The target is a UPF0231 family protein from an unclassified Thalassotalea.

Target sequence: MDYQFTLDFINGQPCAEFNLEHHVFGPWLESEIGTDQSKFNAVQALVNASETRSDKLQLNGKEYSLSIEEGEATVFANIICSDQDLPERLIDDVDNFDMNQTASCGVEDLLEMLSAWHQFW

Starting nanobody binder, numbered sequentially along its chain: EVQLVESGGGLVQPGGSLRLSCAASDYTVSSLSVGWYRQAPGKGREFVAAIYTNGRTYYADSVKGRFTISRDNSKNTVYLQMNSLRAEDTAVYYCAAYVVLNTLEQYWGQGTQVTVSS

Folding the sequences together gives this model.
């Protein structure tokens, strides 16, 4: 997982860019965590709970959510977890659809990335 | 559902000590991740310390070495021991709990005032 953090030249807000297969982590970091210590601490609480549990644990956000299961962290756009069916034209592109709407990494990589984000802001 | 009640605040001289308590009801405190936050007048809410369900603790740099967070399961309470208090520690202190059933929920106490003045 490759990422780069920068400050937006105009508004001074932290921005995150990820490699293609982890792209969804960027919007999740920027919009759901930002520079909010209590949101950062919520992710830490979820990770710590997952150390002794094998069931899927989840942190819901407004547009993106984080789930952890068996040592794997997944960020996904909330629309993909809707009870609504996907449009039929998108079903034919299933292999590439998940790259735009979900991203996964090991929990250890998530923690390292979150620590780097916290130090940046 | 989970109820958090802070206590132990008060007036203390610089260099003094206080112990804050965060008593939980309706949940076993060993199943909660608990954090302390503080808010001084005219400022934003600031992280102070946290203890997670695995027992790991974290501290803000401004309080590291002076404050200690701990959990007493027999009293269903999380404590914040505050030593070497300074005027800049004056604030309302809040505890917050994170409950992870299958989704994470966050709960806040009402706060307790700590005032450090000579």
């Amino acid at each position: 997982m490759d990422y780069q953090f920068t400050l937006d030249f105009i508004n001074g807000q932290p921005c995150a860019e990820f490699n293609l297969e982890h792209h969804v982590f960027g919007p999740w970091l920027e919009s759901e965590i930002g520079t909010d210590q209590s949101k950062f601490n919520a992710v830490q609480a979820l990770v710590n709970a997952s150390e002794t549990r094998s069931d899927k644990l989840q942190l819901n956000g407004k547009e993106y959510s984080l789930s952890i299961e068996e040592g794997e962290a997944t960020v996904f756009a909330n629309i993909i977890c809707s009870d609504q069916d996907l449009p039929e034209r998108l079903i034919d592109d299933v292999d590439n659809f998940d790259m735009n709407q979900t991203a996964s990494c090991g929990v250890e990589d998530l923690l390292e990335m979150l620590s780097a984000w916290h130090q940046f802001w | 559902e989970v109820q958090l009640v802070e206590s132990g605040g008060g007036l203390v001289q610089p260099g003094g000590s206080l112990r804050l308590s965060c008593a939980a009801s309706d949940y076993t405190v060993s199943s909660l991740s608990v954090g302390w936050y503080r808010q001084a007048p005219g400022k934003g809410r600031e992280f102070v310390a946290a203890i997670y369900t695995n027992g790991r603790t974290y501290y803000a740099d401004s309080v590291k070495g002076r404050f200690t967070i701990s959990r007493d399961n027999s009293k269903n309470t999380v404590y914040l021991q505050m030593n070497s208090l300074r005027a800049e520690d004056t604030a309302v202190y809040y505890c917050a709990a994170y409950v992870v059933l299958n989704t994470l929920e966050q709960y806040w106490g009402q706060g307790t005032q700590v005032t450090v003045s000579s």

Every structure, and every gain, loss or tie described here, is computed rather than measured.

The first candidate combines S33R and V100I. Binder Ser33, in CDR1, grazes target Ala45, while Val100, in CDR3, rests against target Leu46, Ala49 and Leu57 and hydrogen-bonds through its backbone to Arg53. Adding these mutations should make binding much weaker. No reliable pose emerges. Both side chains grow, so crowding against the target helix is plausible.

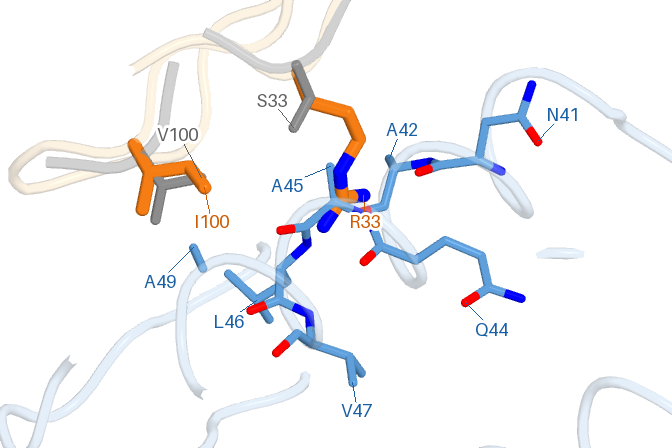
V100I and S33R, overlaid on the earlier pose near target Ala45, Leu46 and Ala49, with old side chains gray, new ones orange and target residues blue. Throughout, dashed lines are the polar contacts of just the one model drawn; the text follows the consensus of the predictions, so the two can differ.

N102L and L104D alter two CDR3 residues that form backbone hydrogen bonds with target Gln58; Leu104 also lies against target Ala42, Leu46 and Leu59. With this pair, the predicted association seems to deteriorate sharply. The binder cannot be placed with confidence, perhaps because aspartate brings a charge into a hydrophobic patch.

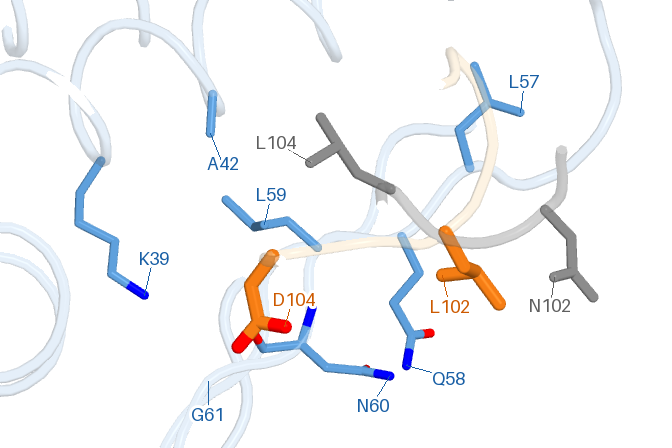
L104D and N102L, overlaid on the earlier pose near target Ala42, Gln58 and Leu59.

Y52R and L104K replace that same leucine and a CDR2 tyrosine that covers target Gln44, Ala45 and Asn48. In the modelled complex, this candidate binds far less favorably than the running best, which is still the starting design. Its pose is uncertain. Flexible, charged side chains are probably poor substitutes for an aromatic ring and a leucine on these surfaces.

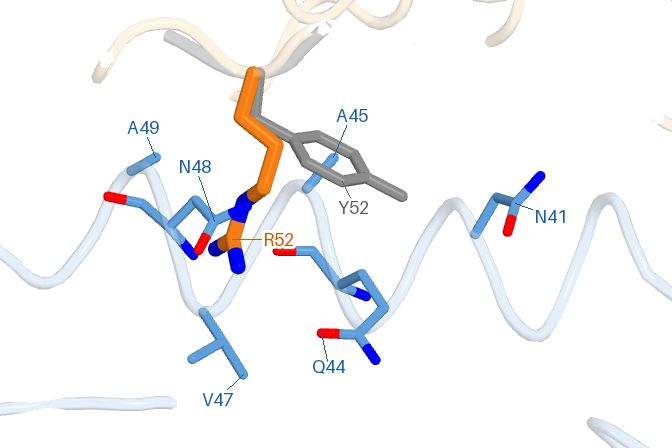
Y52R, overlaid on the earlier pose near target Gln44, Ala45 and Asn48.

R56S and Q106K change two peripheral residues: CDR2 Arg56 brushes target Asn48 and Glu51, and CDR3 Gln106 brushes target Ser38. With both installed, the nanobody is expected to prove a far inferior binder. There is no dependable pose to inspect, but the new lysine could be repelled by nearby target Lys39.

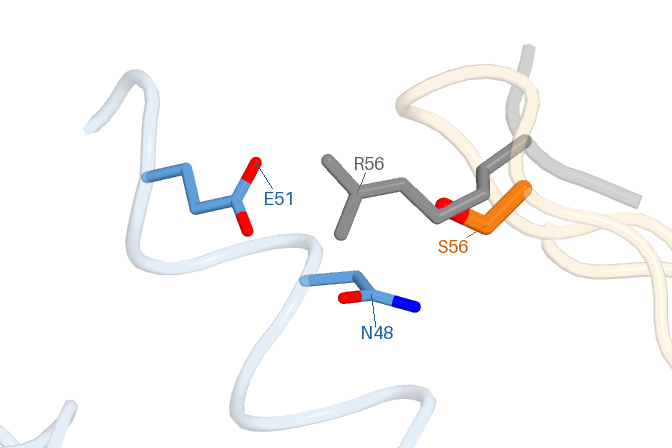
R56S, with target Asn48 and Glu51.

Y52H and T53N replace the tyrosine over target Gln44, Ala45 and Asn48 and its CDR2 neighbor, which lightly touches target Asn48 and Ala49. The prediction flags a possible affinity loss. His52 meets target Asn41, Gln44 and Ala45 but not Asn48, and Asn53 remains marginal. Binder Tyr98 gains a hydrogen bond to target Ser38, while framework Tyr37 loses its bond to target Asn41. The smaller, more polar ring may cover the helix less well.

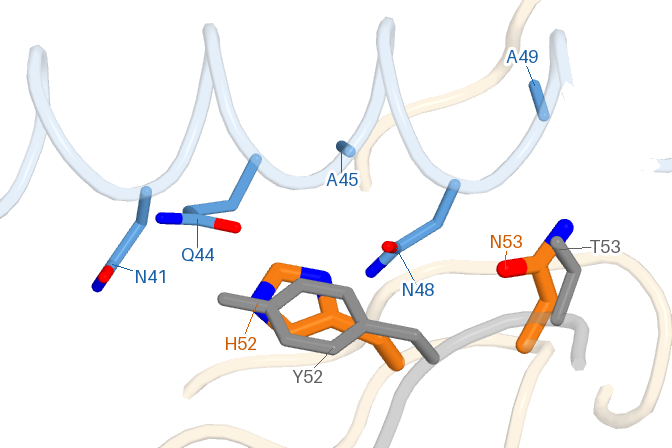
Y52H and T53N, with target Asn41, Gln44, Ala45, Asn48 and Ala49.

R56Y and N102F put aromatic rings in place of the arginine near target Asn48 and Glu51 and the asparagine whose backbone pairs with target Gln58. Adding them should make binding weaker. No trustworthy pose is found, leaving the cause open, though a bulky ring at 102 might disturb the backbone pairing.

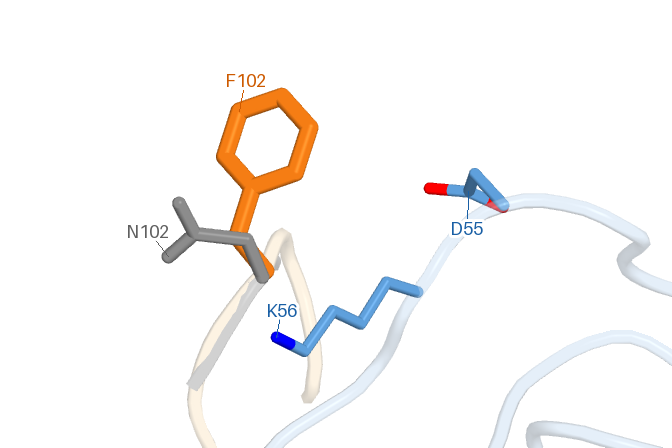
N102F, with target Asp55 and Lys56.

R56Q and L101A change the same arginine and a CDR3 leucine whose backbone hydrogen-bonds to target Arg53. With these, the computed association seems to hold, and the running best stays. Gln56 still skims target Asn48, and Ala101 keeps the backbone bond, suggesting that the leucine side chain contributes little. Binder Tyr98 adds a bond to target Ser38, while Tyr52 and Val100 lose contact with target Asn48 and Leu46, respectively.

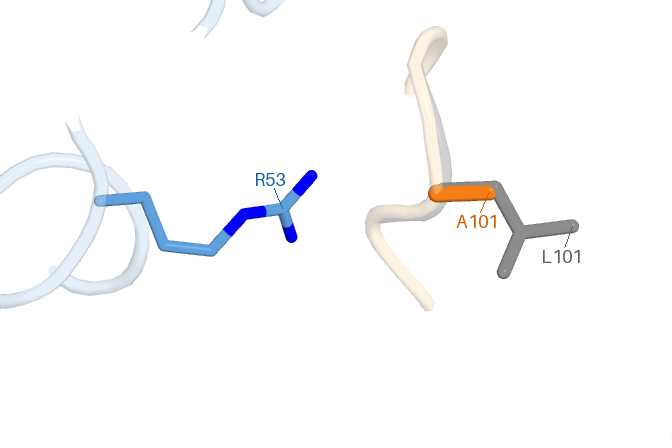
L101A, with target Arg53.

R56F and Y98I pair another change at the peripheral arginine with one at a CDR3 tyrosine, which lies across target Asn41, Ala42 and Ala45 and hydrogen-bonds to the backbone of Ser38. The modelled candidate binds far less favorably than the running best. It has no well-defined pose. Isoleucine offers neither the flat ring nor the hydroxyl, a likely cost, although Phe56 may share the blame.

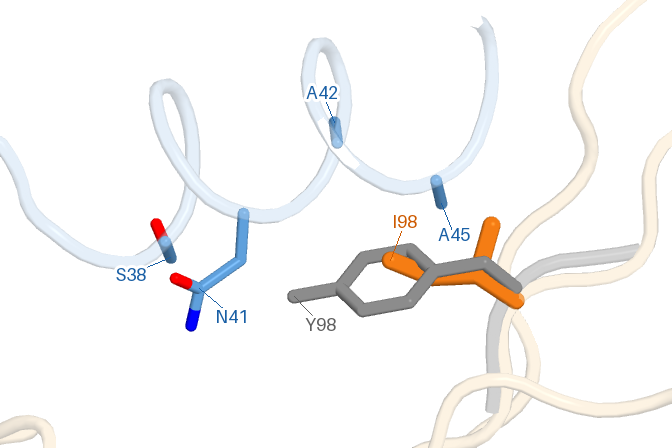
Y98I, with target Ser38, Asn41, Ala42 and Ala45.

L32I and Q106E change a CDR1 leucine with no persistent target contact and the glutamine at the edge of target Ser38. With both installed, the nanobody is predicted to be a far superior binder, and it becomes the running best. Glu106 forms a salt bridge with target Lys39, and framework Trp108 settles against target Ser38, although Val100 loses target Leu46. Charge pairing is the most visible explanation, but Ile32, still away from the target, could help indirectly.

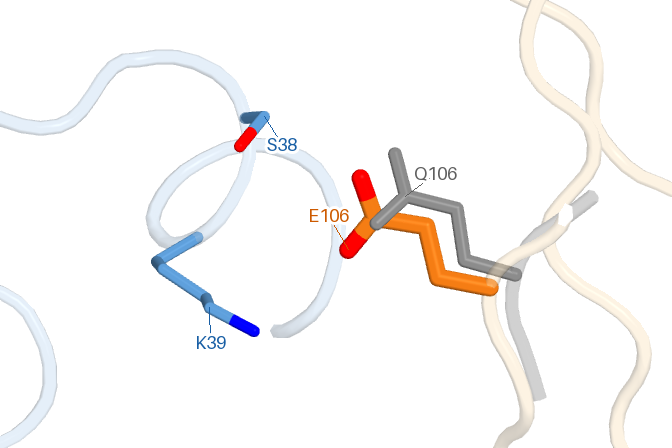
Q106E, with target Ser38 and Lys39.

On this new background, Y52S and V100L replace the tyrosine on the target helix and the valine against target Ala49 and Leu57. The prediction flags a possible large affinity loss. The pose is unresolved. Serine gives up the ring's broad surface, and leucine may be too long for the space that valine occupies.

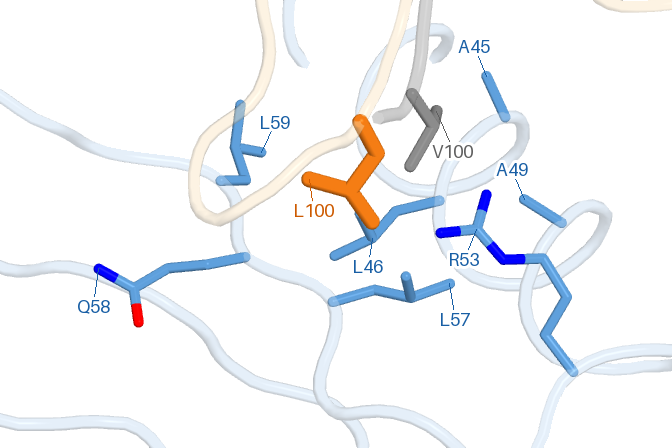
V100L, overlaid on the earlier pose near target Leu46, Ala49, Arg53 and Leu57.

L101I and T103L alter the CDR3 residue bonded to target Arg53 and a threonine that just reaches target Gln58 and Asn60. Adding them should leave binding essentially unchanged, and neither is kept. Ile101 preserves the backbone bond, and Leu103 leans on target Gln58. That extra contact with a polar surface residue appears to bring little.

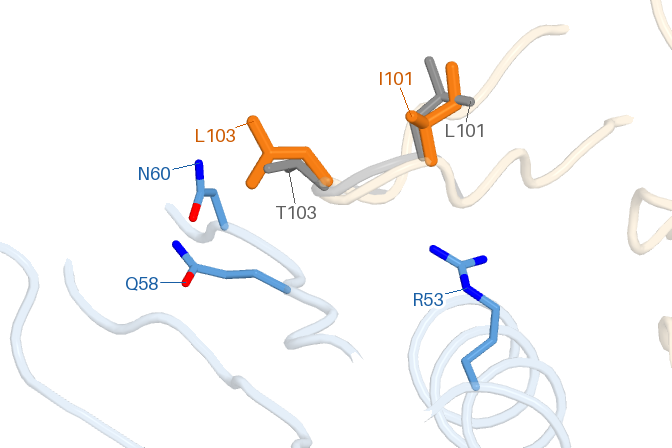
L101I and T103L, with target Arg53, Gln58 and Asn60.

S33F and N54D replace the serine beside target Ala45 and a CDR2 asparagine in contact with target Asn48 and Glu51. With these, the predicted association seems to deteriorate. Phe33 reaches target Asn41 and Ala45, but binder Tyr52 and Leu104 both lose Ala45, and Trp108 leaves target Ser38. Asp54 makes no lasting contact. The ring may displace its neighbors, and target Glu51 may repel the aspartate.

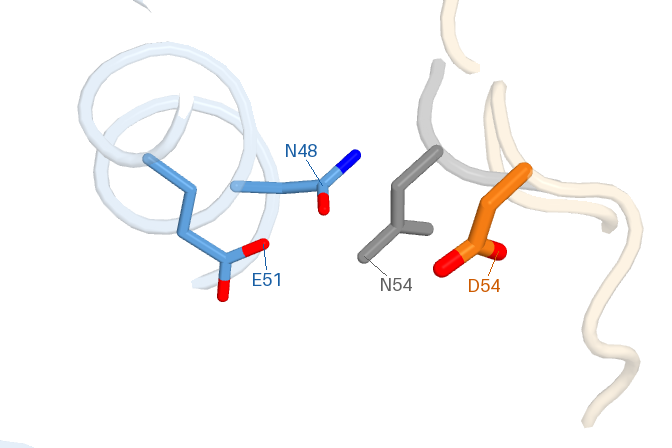
N54D, with target Asn48 and Glu51.

T57I and Y58E change two CDR2 residues with no sustained contact with the target. In the modelled complex, this candidate binds more favorably than the running best and takes its place. Neither new side chain engages the target, so the contacts do not explain the gain.

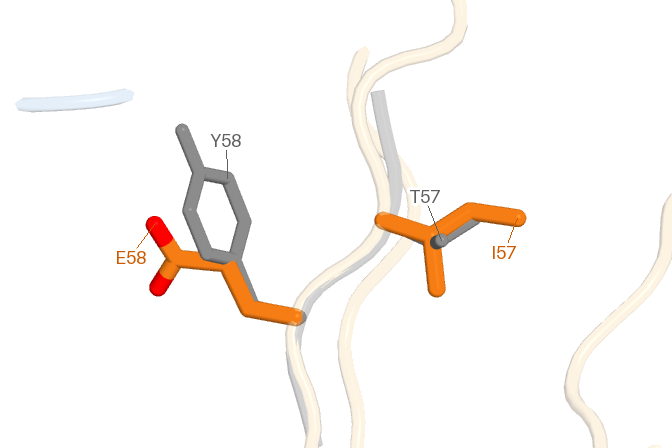
T57I and Y58E, with no target residue close enough to be drawn.

N54R and T103F replace the binder asparagine that touches target Asn48 and hydrogen-bonds to Glu51, and the threonine near target Gln58 and Asn60. With both installed, the nanobody is expected to be an inferior binder. Yet Arg54 forms a salt bridge with target Glu51, touches Thr52 and bonds through its backbone to Asn48, while Phe103 rests on target Gln58 and Asn60. Binder Thr53 and Arg56 also gain hydrogen bonds, to target Asn48 and Gln44 respectively. This richer interface leaves the loss unexplained.

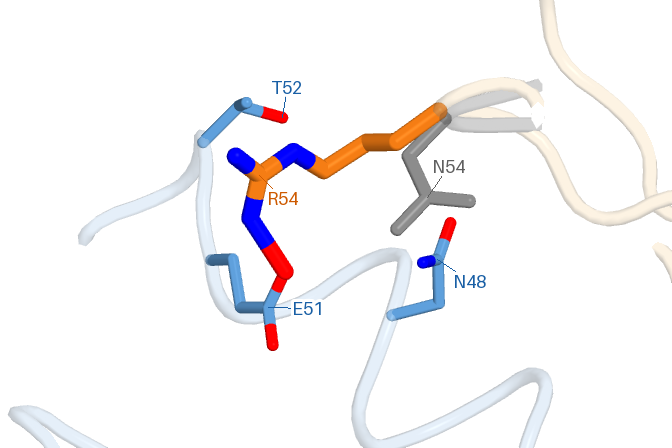
N54R, with target Asn48, Glu51 and Thr52.

Y98M and L104V change the tyrosine bonded to target Ser38 and the leucine that now contacts target Ala42, Ala45, Leu46 and Leu59. The prediction flags a possible large affinity loss. Met98 keeps the packing but not the hydrogen bond, and Val104 loses both alanines. Binder Val100 gains target Ala45 and Leu46, and Thr103 gains target Gln58, but the Glu106 salt bridge and the Trp108 contact disappear. Losing the tyrosine may loosen the interface around target Ser38 and Lys39.

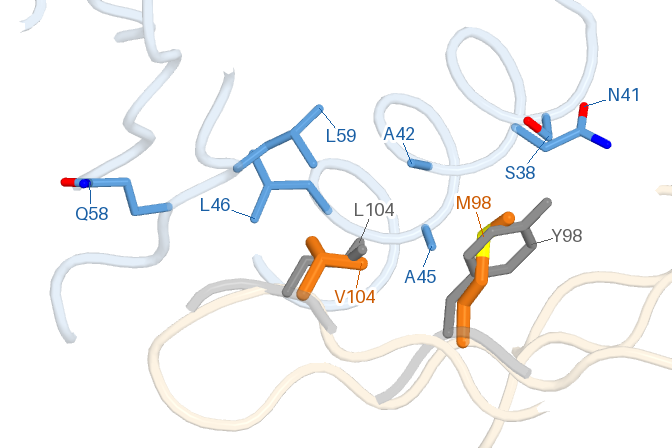
L104V and Y98M, with target Ser38, Asn41, Ala42, Ala45, Leu46 and Leu59.

Y52F and L104V combine the same leucine mutation with removal of the Tyr52 hydroxyl, which in the running best hydrogen-bonds to target Asn41. Adding them should make little difference to binding, and the running best stands. Phe52 covers target Asn41, Gln44, Ala45 and Asn48. Val104 retains target Leu46, Leu59 and the Gln58 backbone bond, while Val100 again picks up target Ala45 and Leu46. Since valine is tolerated here, Y98M is the likelier cause of the preceding loss.

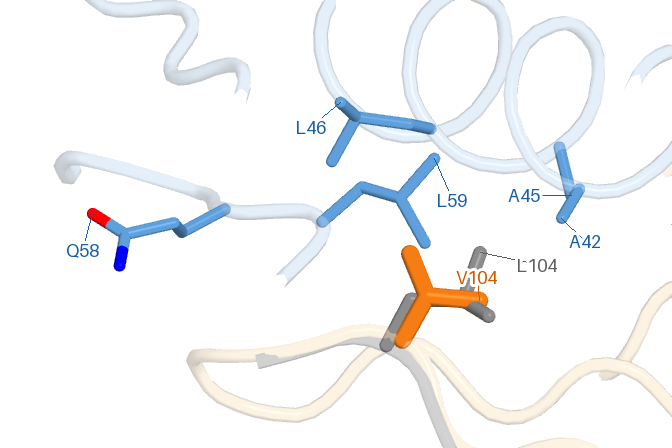
L104V, with target Ala42, Ala45, Leu46, Gln58 and Leu59.

Y52W and E106Q replace the tyrosine bonded to target Asn41 and the glutamate paired with target Lys39. With these, the computed association seems to hold, and neither is adopted. Trp52 spans target Asn41, Gln44, Ala45 and Asn48, while Gln106 only grazes target Ser38. Either tryptophan offsets the missing salt bridge, or the bridge matters less than its arrival suggested.

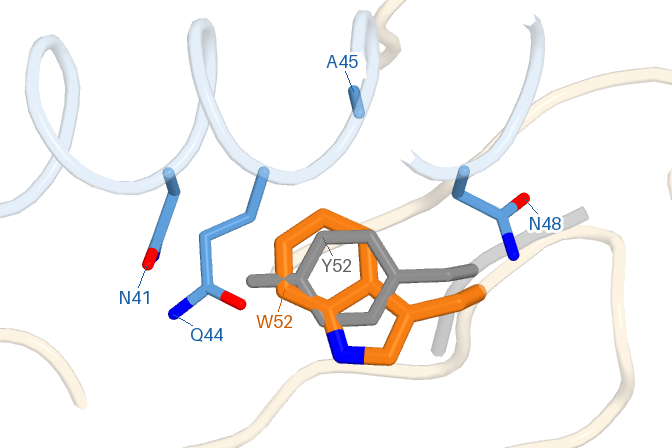
Y52W, with target Asn41, Gln44, Ala45 and Asn48.

Y52W and R56H change that tyrosine along with the arginine, which now brushes target Gln44. The modelled candidate binds about as favorably as the running best, which remains in place. Trp52 covers target Asn41, Gln44 and Ala45, His56 has no stable contact, and binder Asn54 loses target Asn48 and Glu51. These outer CDR2 contacts therefore seem dispensable, at least alongside tryptophan.

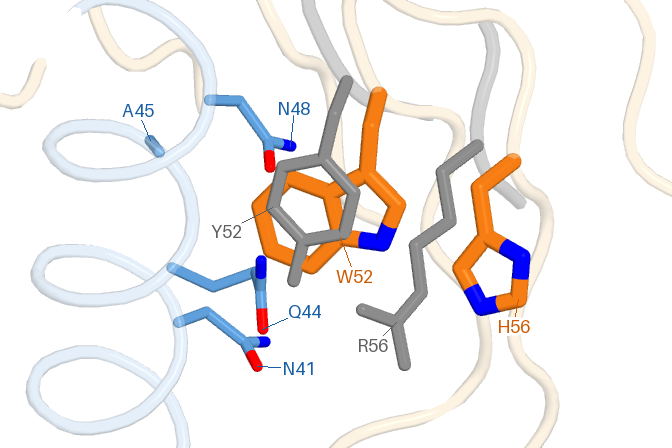
Y52W and R56H, with target Asn41, Gln44, Ala45 and Asn48.

Y98H and L101D alter the CDR3 residues bonded to target Ser38 and Arg53. With both installed, the nanobody is predicted to be a far inferior binder. Asp101 keeps its backbone bond, and His98 still lies on target Asn41, Ala42 and Ala45, but the Ser38 bond and the Glu106 salt bridge are gone. The resemblance to Y98M points to the missing tyrosine, although a cost from aspartate cannot be excluded.

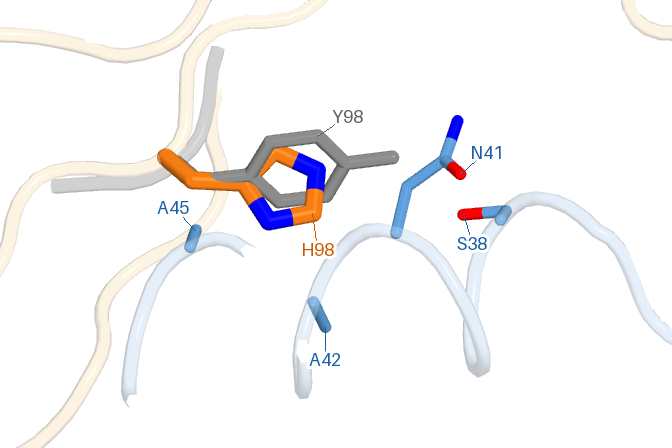
Y98H, with target Ser38, Asn41, Ala42 and Ala45.

The best design overall carries L32I, T57I, Y58E and Q106E. It is predicted to bind far better than the starting design, with moderate confidence in the modelled interface.

Final binder sequence: EVQLVESGGGLVQPGGSLRLSCAASDYTVSSISVGWYRQAPGKGREFVAAIYTNGRIEYADSVKGRFTISRDNSKNTVYLQMNSLRAEDTAVYYCAAYVVLNTLEEYWGQGTQVTVSS

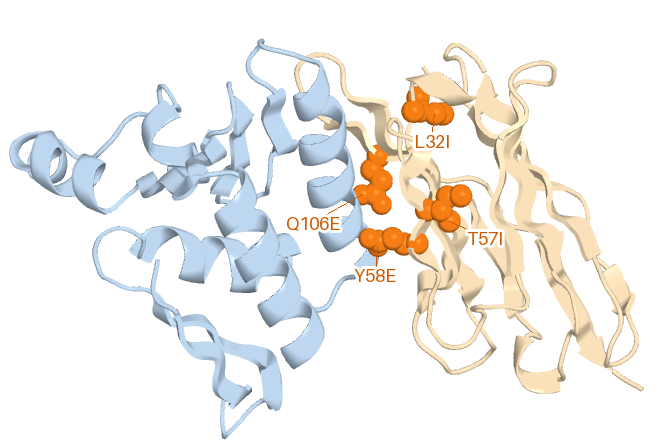
The whole final complex, with the target pale blue, the binder pale orange and side chains that differ from the start as orange spheres.

The predictions favor a binder that covers the target helix from Ser38 to Ala49 and pairs its CDR3 backbone with target Gln58. On the binder, they favor tyrosine at 98, whose ring and hydroxyl suit this helix, and a large aromatic at 52, whether tyrosine, phenylalanine or tryptophan. Valine at 100 and leucine or valine at 104 suit the hydrophobic patch around target Leu46, Leu57 and Leu59. Positions 101 and 102 supply backbone bonds, with alanine or isoleucine tolerated at 101, and framework Tyr37, Phe47 and Trp108 complete the contact. Glutamate at 106 complements target Lys39 but may not be essential. Ile32, Ile57 and Glu58 accompany the gains without steadily touching the target.

Because mutations come in pairs, the cautions are also inferences. The predictions disfavor replacing Tyr98, placing a charge at 104 or lysine at 106, enlarging 33 or 100, and giving up the large ring at 52. Additional contacts at the rim, as at 54 and 103, do not by themselves bring better predicted binding.